# Shaping a minibinder against GroES

The target is GroES from Acholeplasmataceae, the co-chaperonin that caps the folding chamber of GroEL. The site of interest is a stretch of β-strands and their adjoining loops.

Target sequence: MIKPLKNNVILEIKKEETKTESGIILTTESKTKSQFGCVLEVGPEVTSLSKGDEVVYKNYSGTTVEIKGVEYMIIKEEDILAIVK

The binder is a helical miniprotein of 68 residues.

Starting sequence: SSPEEERERRKIIRALFKLANSEEFDLENAGKDPEKVREMFNIFVEAGVSRESAQAIVDAFKAKAASQ

Co-folded model of the target and the binder:
């Protein structure tokens, strides 16, 4: 019997888009932080994360959706690499 | 953002959380199954998510499944 793990986490993916006349440098820095998100919800089996944590996640390992300019990601706790402190 | 936008955002997050923790859905493959797509759409609409937003969410799952 195969049972899915209920350790999913919902992230808000922050778009660090800075558009200025000199934005080329800032855009480059934004590319280096593209795996960054804020935890919005945690599943009942999640033990290492809390709502509001800033995290680094494994590149595109979850399911994403963009609604009205906000990008949400559904991802398993195991695919979150670090909590940013 | 406006209070109305924040309420819809919370409904979206709550519905995503319910879907993500349901044993009935394999999130990587649900977008391939028209019955699951329809069920996901209905879950979001019944949670109070606008039909436009619910369709966008379902389209994201369909695109995920198609890319595999």
């Amino acid at each position: 019997m195969i049972k899915p793990l209920k350790n999913n986490v919902i992230l808000e993916i922050k778009k660090e888009e800075t558009k200025t006349e000199s934005g080329i440098i800032l855009t480059t820095e934004s590319k280096t932080k593209s795996q960054f998100g804020c935890v919005l919800e945690v599943g009942p089996e999640v033990t290492s994360l809390s709502k509001g944590d800033e995290v680094v996640y494994k590149n595109y390992s979850g399911t994403t959706v963009e609604i009205k300019g906000v990008e949400y990601m559904i991802i398993k706790e195991e695919d979150i690499l670090a909590i940013v402190k | 953002s406006s209070p109305e936008e924040e309420r819809e955002r919370r409904k979206i997050i709550r519905a995503l959380f319910k879907l993500a923790n349901s044993e009935e859905f394999d999130l990587e493959n649900a977008g391939k199954d028209p019955e699951k797509v329809r069920e996901m759409f209905n879950i979001f609409v019944e949670a109070g998510v606008s039909r436009e937003s619910a369709q966008a969410i379902v389209d994201a799952f369909k695109a995920k499944a198609a890319s595999q």

All structures and outcomes here are computed predictions, with nothing measured at the bench. Each design is made from the best one so far, the incumbent, and compared with it.

## Design 1: Arg9 to leucine, Glu23 to tyrosine

The binder takes leucine in place of Arg9, in helix 1, and tyrosine in place of Glu23, in the following loop. The starting design has no reliable placement on GroES, so neither old residue has assignable contacts. Predicted affinity is lower, and both mutations are dropped. The variant cannot be placed either, leaving no structural explanation.

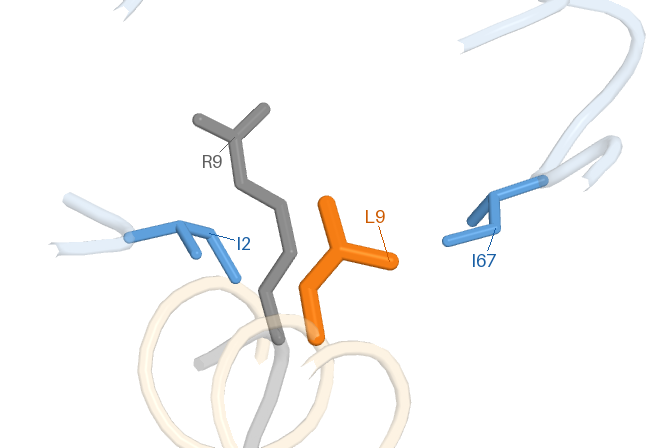
Leucine in place of Arg9 near target Ile2 and Ile67, with the old binder laid onto the new pose, the old side chain gray, the new one orange and the target's residues blue. Throughout, dashed lines are the polar contacts of just the one model drawn; the text counts only contacts that most of the models share.

## Design 2: Leu27 to glutamine, Phe61 to asparagine

Next come glutamine in place of Leu27, in the loop, and asparagine in place of Phe61, in helix 3, again with no known contacts beforehand. The modelled interaction gets weaker, and the start remains the incumbent. Losing hydrophobic surface may matter, but there is no trustworthy pose to check this against.

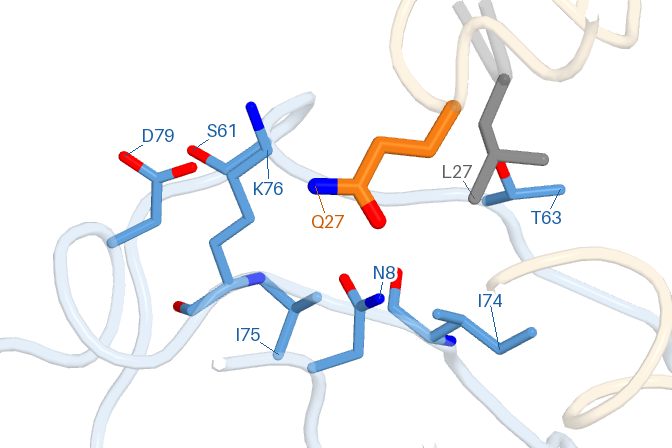
Glutamine in place of Leu27 near target Thr63, Ile74 and Lys76, with the old binder laid onto the new pose.

## Design 3: Ile57 to glutamate, Phe61 to glycine

Helix 3 receives glutamate in place of Ile57 and glycine in place of Phe61, neither of which has a defined partner. The modelled interface deteriorates, and the docking stays uncertain. Glycine tends to destabilize helices and both mutations remove nonpolar bulk, though either explanation is a guess.

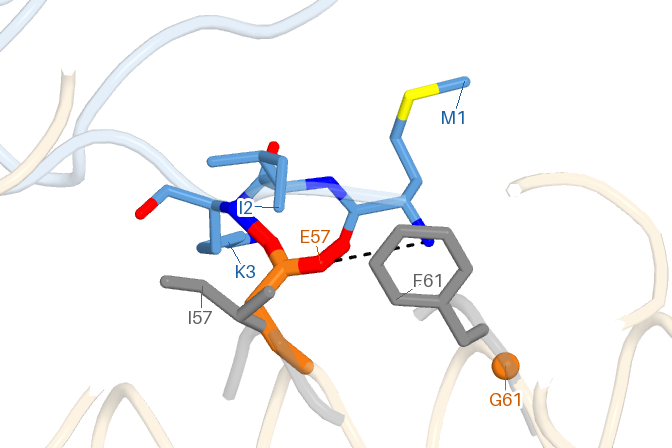
Glutamate in place of Ile57 and glycine in place of Phe61 near target Met1, Ile2 and Lys3, with the old binder laid onto the new pose.

## Design 4: Asn21 to aspartate

Here the only mutation is aspartate in place of Asn21, a helix 1 residue whose contacts are likewise unknown. It is predicted to boost binding, and this design becomes the incumbent. The binder now settles into a credible pose, with its Asp21 against target Lys6. The side chain hardly changes shape, so the likely benefit is a negative charge near that lysine.

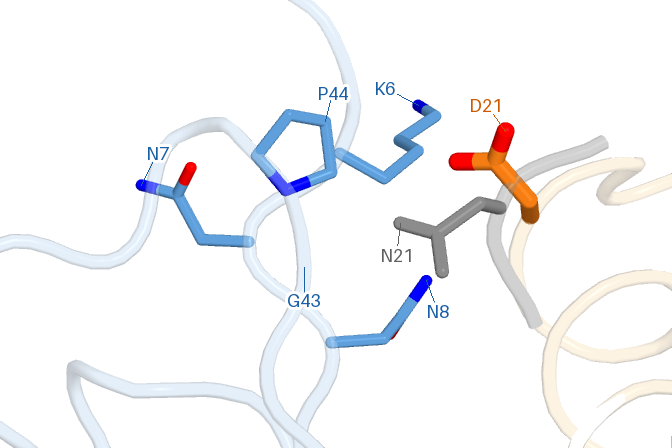
Aspartate in place of Asn21, with target Lys6, Asn7 and Asn8.

## Design 5: Phe17 to arginine, Ala56 to glutamate

This design has arginine in place of Phe17 and glutamate in place of Ala56. The phenylalanine lies across target Asn8, Ile10, Val42, Gly43 and Pro44, while the alanine just grazes target Lys68. Predicted affinity is higher, and both mutations are carried forward.

Binder Arg17 still covers target Ile10, Val42 and Gly43, and adds a salt bridge to Glu41. Binder Glu56 pairs with target Lys68, and the unchanged binder Glu23 gains a bridge to target Lys76. Better charge matching is the probable reason, though the two mutations cannot be credited separately.

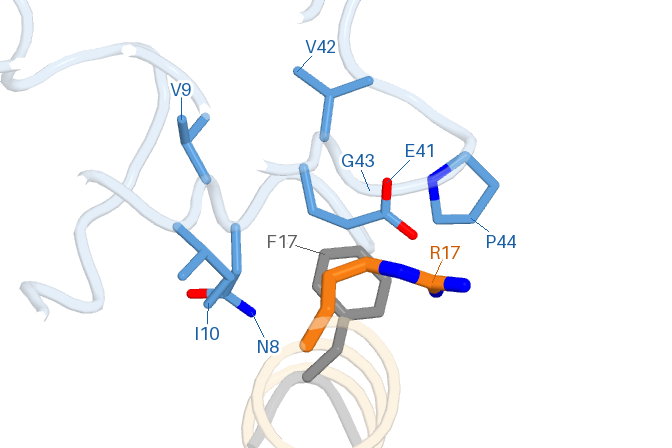
Arginine in place of Phe17, with target Ile10, Glu41, Val42 and Gly43.

## Design 6: Leu16 to tryptophan, Ala20 to asparagine

Helix 1 gets tryptophan in place of Leu16, which rests on target Ile67 and Tyr72, and asparagine in place of Ala20, which sits against target Asn8 and hydrogen-bonds to it through its backbone. The modelled interaction gets much weaker, and no dependable pose remains. Both replacements are larger, so crowding at either position is plausible.

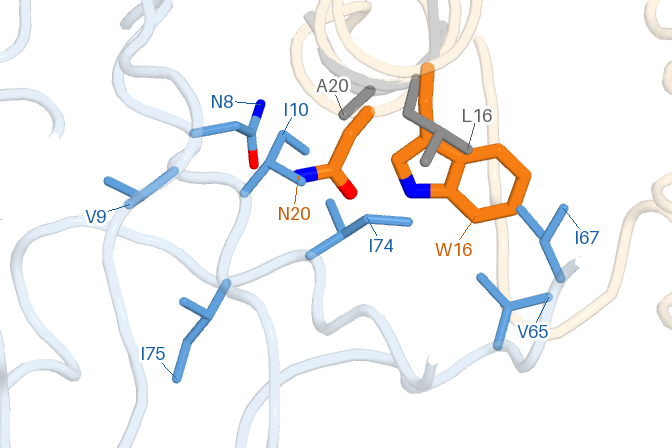
Tryptophan in place of Leu16 and asparagine in place of Ala20, laid onto the earlier pose near target Asn8, Ile10 and Ile67.

## Design 7: Arg9 to leucine

Leucine in place of Arg9 returns, this time alone. In the incumbent, the arginine makes a salt bridge with target Glu12 and a hydrogen bond to target Tyr72. Predicted affinity is far lower, and the binder loses its defined position. Leucine can make neither interaction, which suggests that these polar contacts help anchor helix 1.

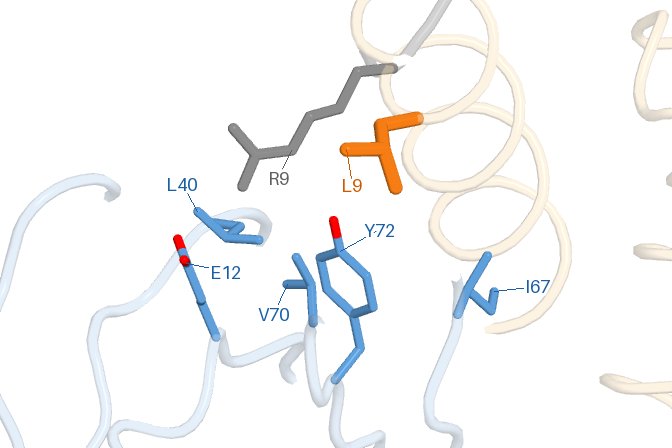
Leucine in place of Arg9, with target Glu12, Leu40 and Tyr72.

## Design 8: Arg17 to leucine, Asp21 to tryptophan

The mutations are leucine in place of Arg17, the partner of target Glu41, and tryptophan in place of Asp21, which hydrogen-bonds to target Lys6 and Asn8. The modelled interface deteriorates sharply. The leucine contacts target Asn8, Ile10, Val42 and Gly43, and the tryptophan leans on target Lys6 and Pro44, but the salt bridge and hydrogen bonds are gone. Nonpolar contact apparently does not make up for them.

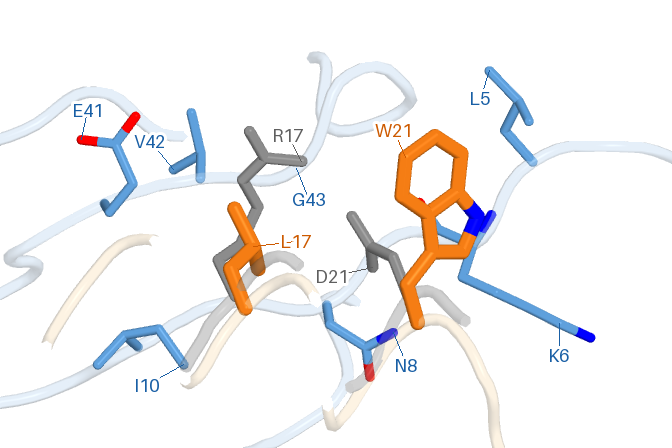
Leucine in place of Arg17 and tryptophan in place of Asp21, with target Lys6, Asn8, Ile10 and Glu41.

## Design 9: Ile12 to phenylalanine

This design puts phenylalanine in place of Ile12, which only brushes target Ile67. The mutation is predicted to diminish binding greatly, and the pose becomes unreliable. So slight a contact does not explain the result; perhaps the ring has no room, either against the target or within the binder.

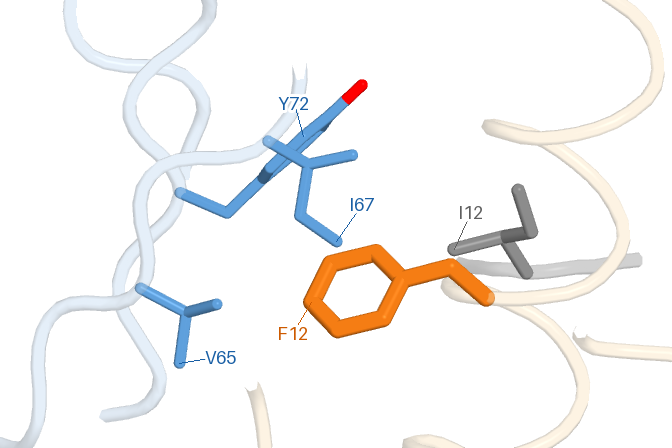
Phenylalanine in place of Ile12, with target Val65, Ile67 and Tyr72.

## Design 10: Glu56 to lysine

Lysine in place of Glu56 changes the residue that forms a salt bridge with target Lys68. Predicted affinity is much lower. The new lysine only skims target Val65 and Glu66, and the binder shifts, probably through repulsion from target Lys68.

In the shifted pose, binder Glu8 pairs with that lysine, and binder Ile12 and Leu16 reach target Tyr72 and Ile74, respectively. However, binder Arg9 loses its hydrogen bond to target Tyr72, and binder Ile13 leaves target Ile10 and Tyr72. A charge reversal in helix 3 thus rearranges the contacts of helix 1.

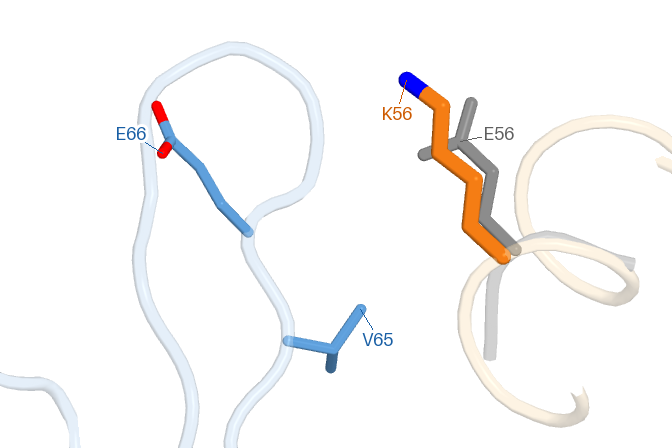
Lysine in place of Glu56 near target Val65 and Glu66, with the old binder laid onto the new pose.

## Design 11: Ala20 to lysine, Phe61 to leucine

Now the binder has lysine in place of Ala20, which lies against target Asn8, and leucine in place of Phe61, which rests on target Val65. The modelled interaction gets far weaker, with no convincing pose. A long, positive side chain may fit poorly beside Asn8, although losing the aromatic ring could also contribute.

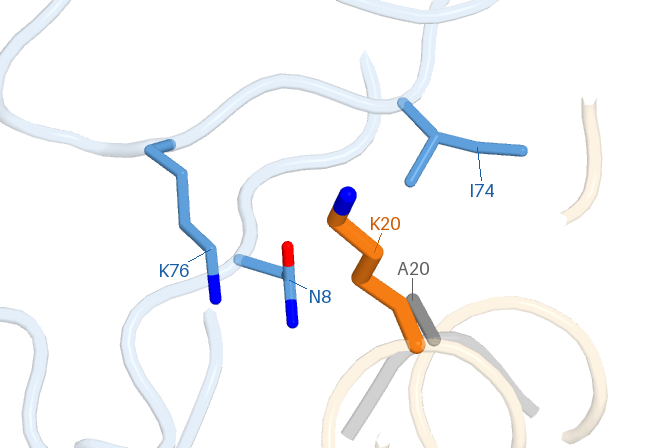
Lysine in place of Ala20, laid onto the earlier pose near target Asn8, Ile74 and Lys76.

## Design 12: Lys64 to asparagine

Helix 3 takes asparagine in place of Lys64, which lies along target Thr64 and hydrogen-bonds to both its backbone and its side chain. Predicted affinity is lower. The asparagine makes only glancing contact with target Thr63, Thr64 and Val65, and seems too short to keep those bonds. Binder Phe61 picks up target Ile74, without making good the loss.

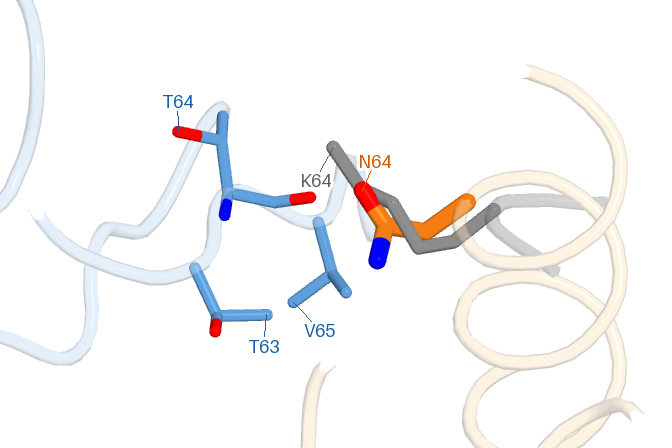
Asparagine in place of Lys64, with target Thr63, Thr64 and Val65.

## Design 13: Ser53 to asparagine, Glu56 to aspartate

Asparagine in place of Ser53 comes with aspartate in place of Glu56. Both old residues engage target Lys68, the serine by a hydrogen bond and the glutamate by a salt bridge. Together the mutations are predicted to diminish binding substantially.

The asparagine keeps the hydrogen bond, but the aspartate scarcely reaches the lysine, and binder Glu23 loses its bridge to target Lys76. Keeping the charge may not be enough when the side chain is a methylene shorter, though the aspartate is not tested alone.

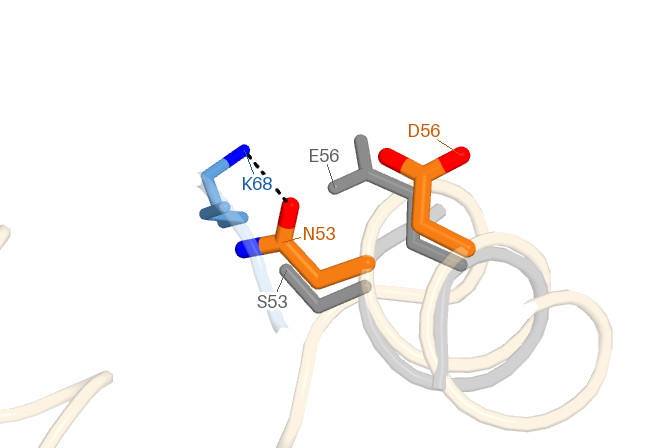
Asparagine in place of Ser53 and aspartate in place of Glu56, with target Lys68.

## Design 14: Arg9 to serine, Leu16 to histidine

This design carries serine in place of Arg9, which bonds to target Glu12 and Tyr72, and histidine in place of Leu16, which contacts target Ile67 and Tyr72. The modelled interface deteriorates badly, and the binder cannot be placed with confidence. Losing the arginine may suffice, as design 7 suggests, and a polar ring may also suit the leucine's surroundings poorly.

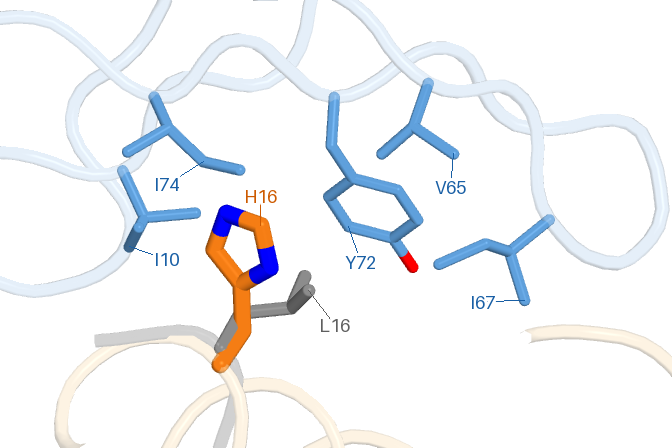
Histidine in place of Leu16, laid onto the earlier pose near target Ile67, Tyr72 and Ile74.

## Design 15: Ala20 to phenylalanine, Asp21 to glutamate

Two neighbours change, with phenylalanine in place of Ala20 and glutamate in place of Asp21. Both old residues hydrogen-bond to target Asn8, and the aspartate also engages target Lys6. Predicted affinity is far lower, and no clear pose emerges. The helix seems to approach the target too closely here for the added ring, the longer acid, or both.

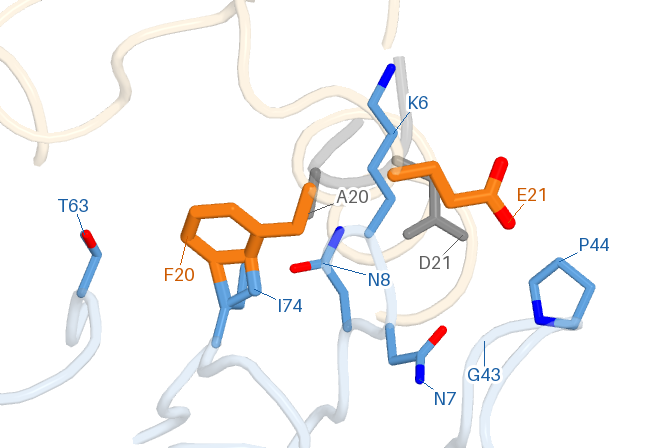
Phenylalanine in place of Ala20 and glutamate in place of Asp21, with target Lys6, Asn7 and Asn8.

## Design 16: Ile13 to tyrosine, Glu28 to asparagine

The binder receives tyrosine in place of Ile13 and asparagine in place of Glu28. The isoleucine sits among target Ile10, Leu40, Glu41 and Tyr72, while the glutamate hydrogen-bonds to target Thr63. The modelled interaction gets much weaker, and the docking is uncertain. Tyrosine may overfill a largely hydrophobic patch, or asparagine may fall short of the threonine.

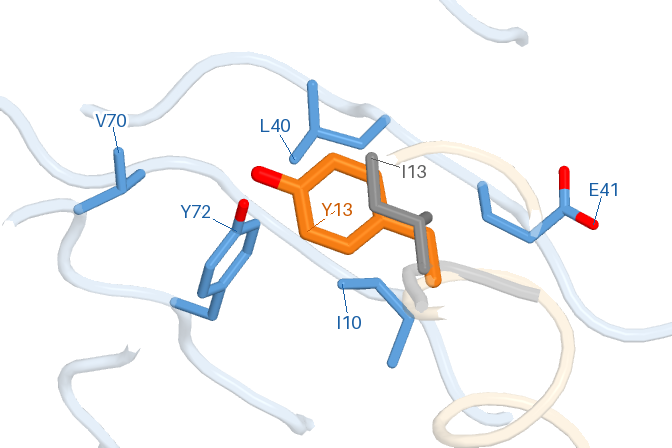
Tyrosine in place of Ile13, laid onto the earlier pose near target Ile10, Leu40, Glu41 and Tyr72.

## Design 17: Arg17 to methionine, Ala20 to leucine

Methionine in place of Arg17 and leucine in place of Ala20 alter the residues that meet target Glu41 and Asn8, respectively. The pair is predicted to diminish binding severely, leaving no pose worth interpreting. Methionine offers length without the charge for a salt bridge, and leucine adds bulk close to the target; either could be responsible.

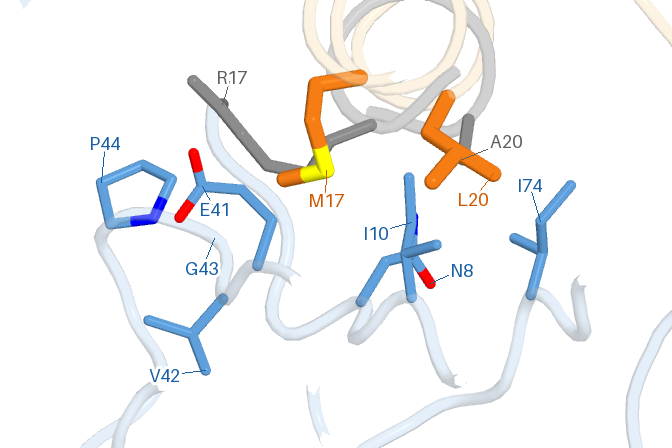
Methionine in place of Arg17 and leucine in place of Ala20, with target Asn8, Ile10 and Glu41.

## Design 18: Arg17 to alanine, Ala20 to lysine

The same partners of target Glu41 and Asn8 change again, with alanine in place of Arg17 and lysine in place of Ala20. Predicted affinity is much lower, and the placement is unresolved. A positive charge one helical turn along apparently cannot stand in for the arginine, and the lysine may itself cause crowding.

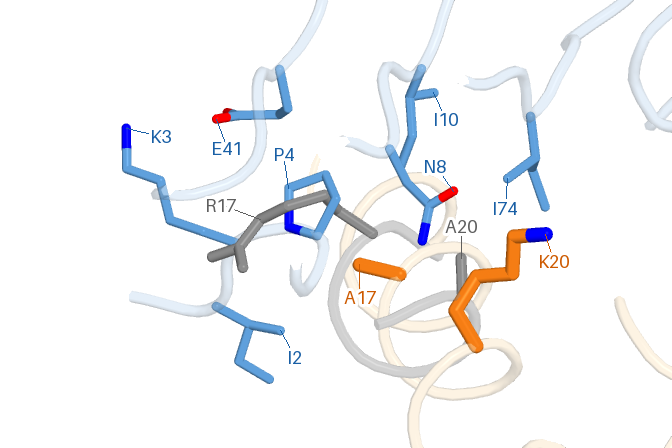
Alanine in place of Arg17 and lysine in place of Ala20, with target Asn8, Ile10, Glu41 and Ile74.

## Design 19: Ala47 to methionine, Ser53 to aspartate

The incumbent, still design 5, takes methionine in place of Ala47 and aspartate in place of Ser53. The alanine, in helix 2, has no persistent target contact, and the serine hydrogen-bonds to target Lys68. The modelled interface improves, and both mutations are kept.

Binder Asp53 now lies against target Lys68 and forms a salt bridge with it, while binder Glu56 gives up its own. Binder Met47 finds no lasting partner on the target. The aspartate is the likelier cause, perhaps as a better-placed acid, but an indirect effect of the methionine cannot be excluded.

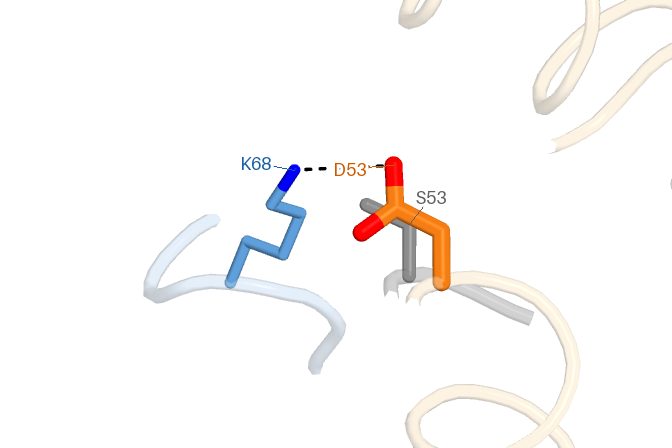
Aspartate in place of Ser53, with target Lys68.

## The resulting binder

Design 19 is the best overall, carrying Arg17, Asp21, Met47, Asp53 and Glu56 as its changes from the start. Its predicted affinity is far higher than the starting design's, although confidence in the modelled interface is only moderate.

Final sequence: SSPEEERERRKIIRALRKLADSEEFDLENAGKDPEKVREMFNIFVEMGVSREDAQEIVDAFKAKAASQ

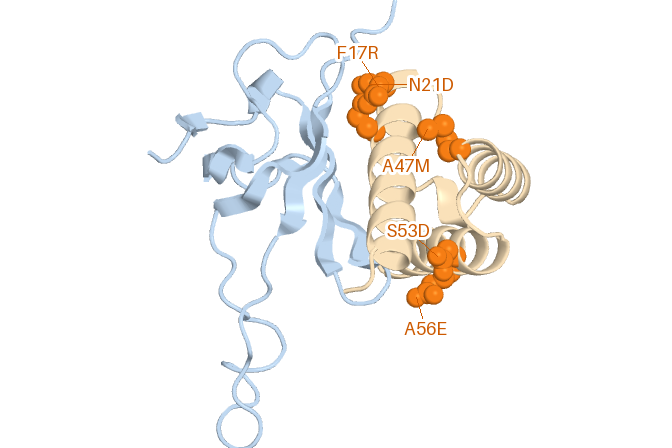
The whole final complex, with the target pale blue, the binder pale orange and the side chains that differ from the start as orange spheres.

## What GroES wants from a binder

The predictions favor a hydrophobic centre bordered by matched charges. In the centre, binder Ile13 sits among target Ile10, Leu40 and Tyr72, and binder Leu16 and Ile57 cover target Ile67. Binder Leu27 meets target Thr63 and Ile74, and binder Phe61 rests on target Val65. Support for these side chains comes from modelled contacts and, except for Ile57, paired mutations.

Around them, the models favor arginines at binder positions 9 and 17 for target Glu12 and Glu41, and aspartate at 21 for target Lys6 and Asn8. Target Lys68 appears to want an acid that can reach it, such as glutamate at binder position 56 or aspartate at 53. Binder Lys64 supplies the length to bond with target Thr64, while binder Glu23 and Glu28 engage target Lys76 and Thr63.

The predictions also favor keeping alanine at binder position 20, since every design with something larger there fares much worse, albeit always alongside a second mutation. They argue against a positive charge at 56, against nonpolar or shorter replacements for the charged anchors, and against an aromatic ring at 12 or, less certainly, at 13 and 16.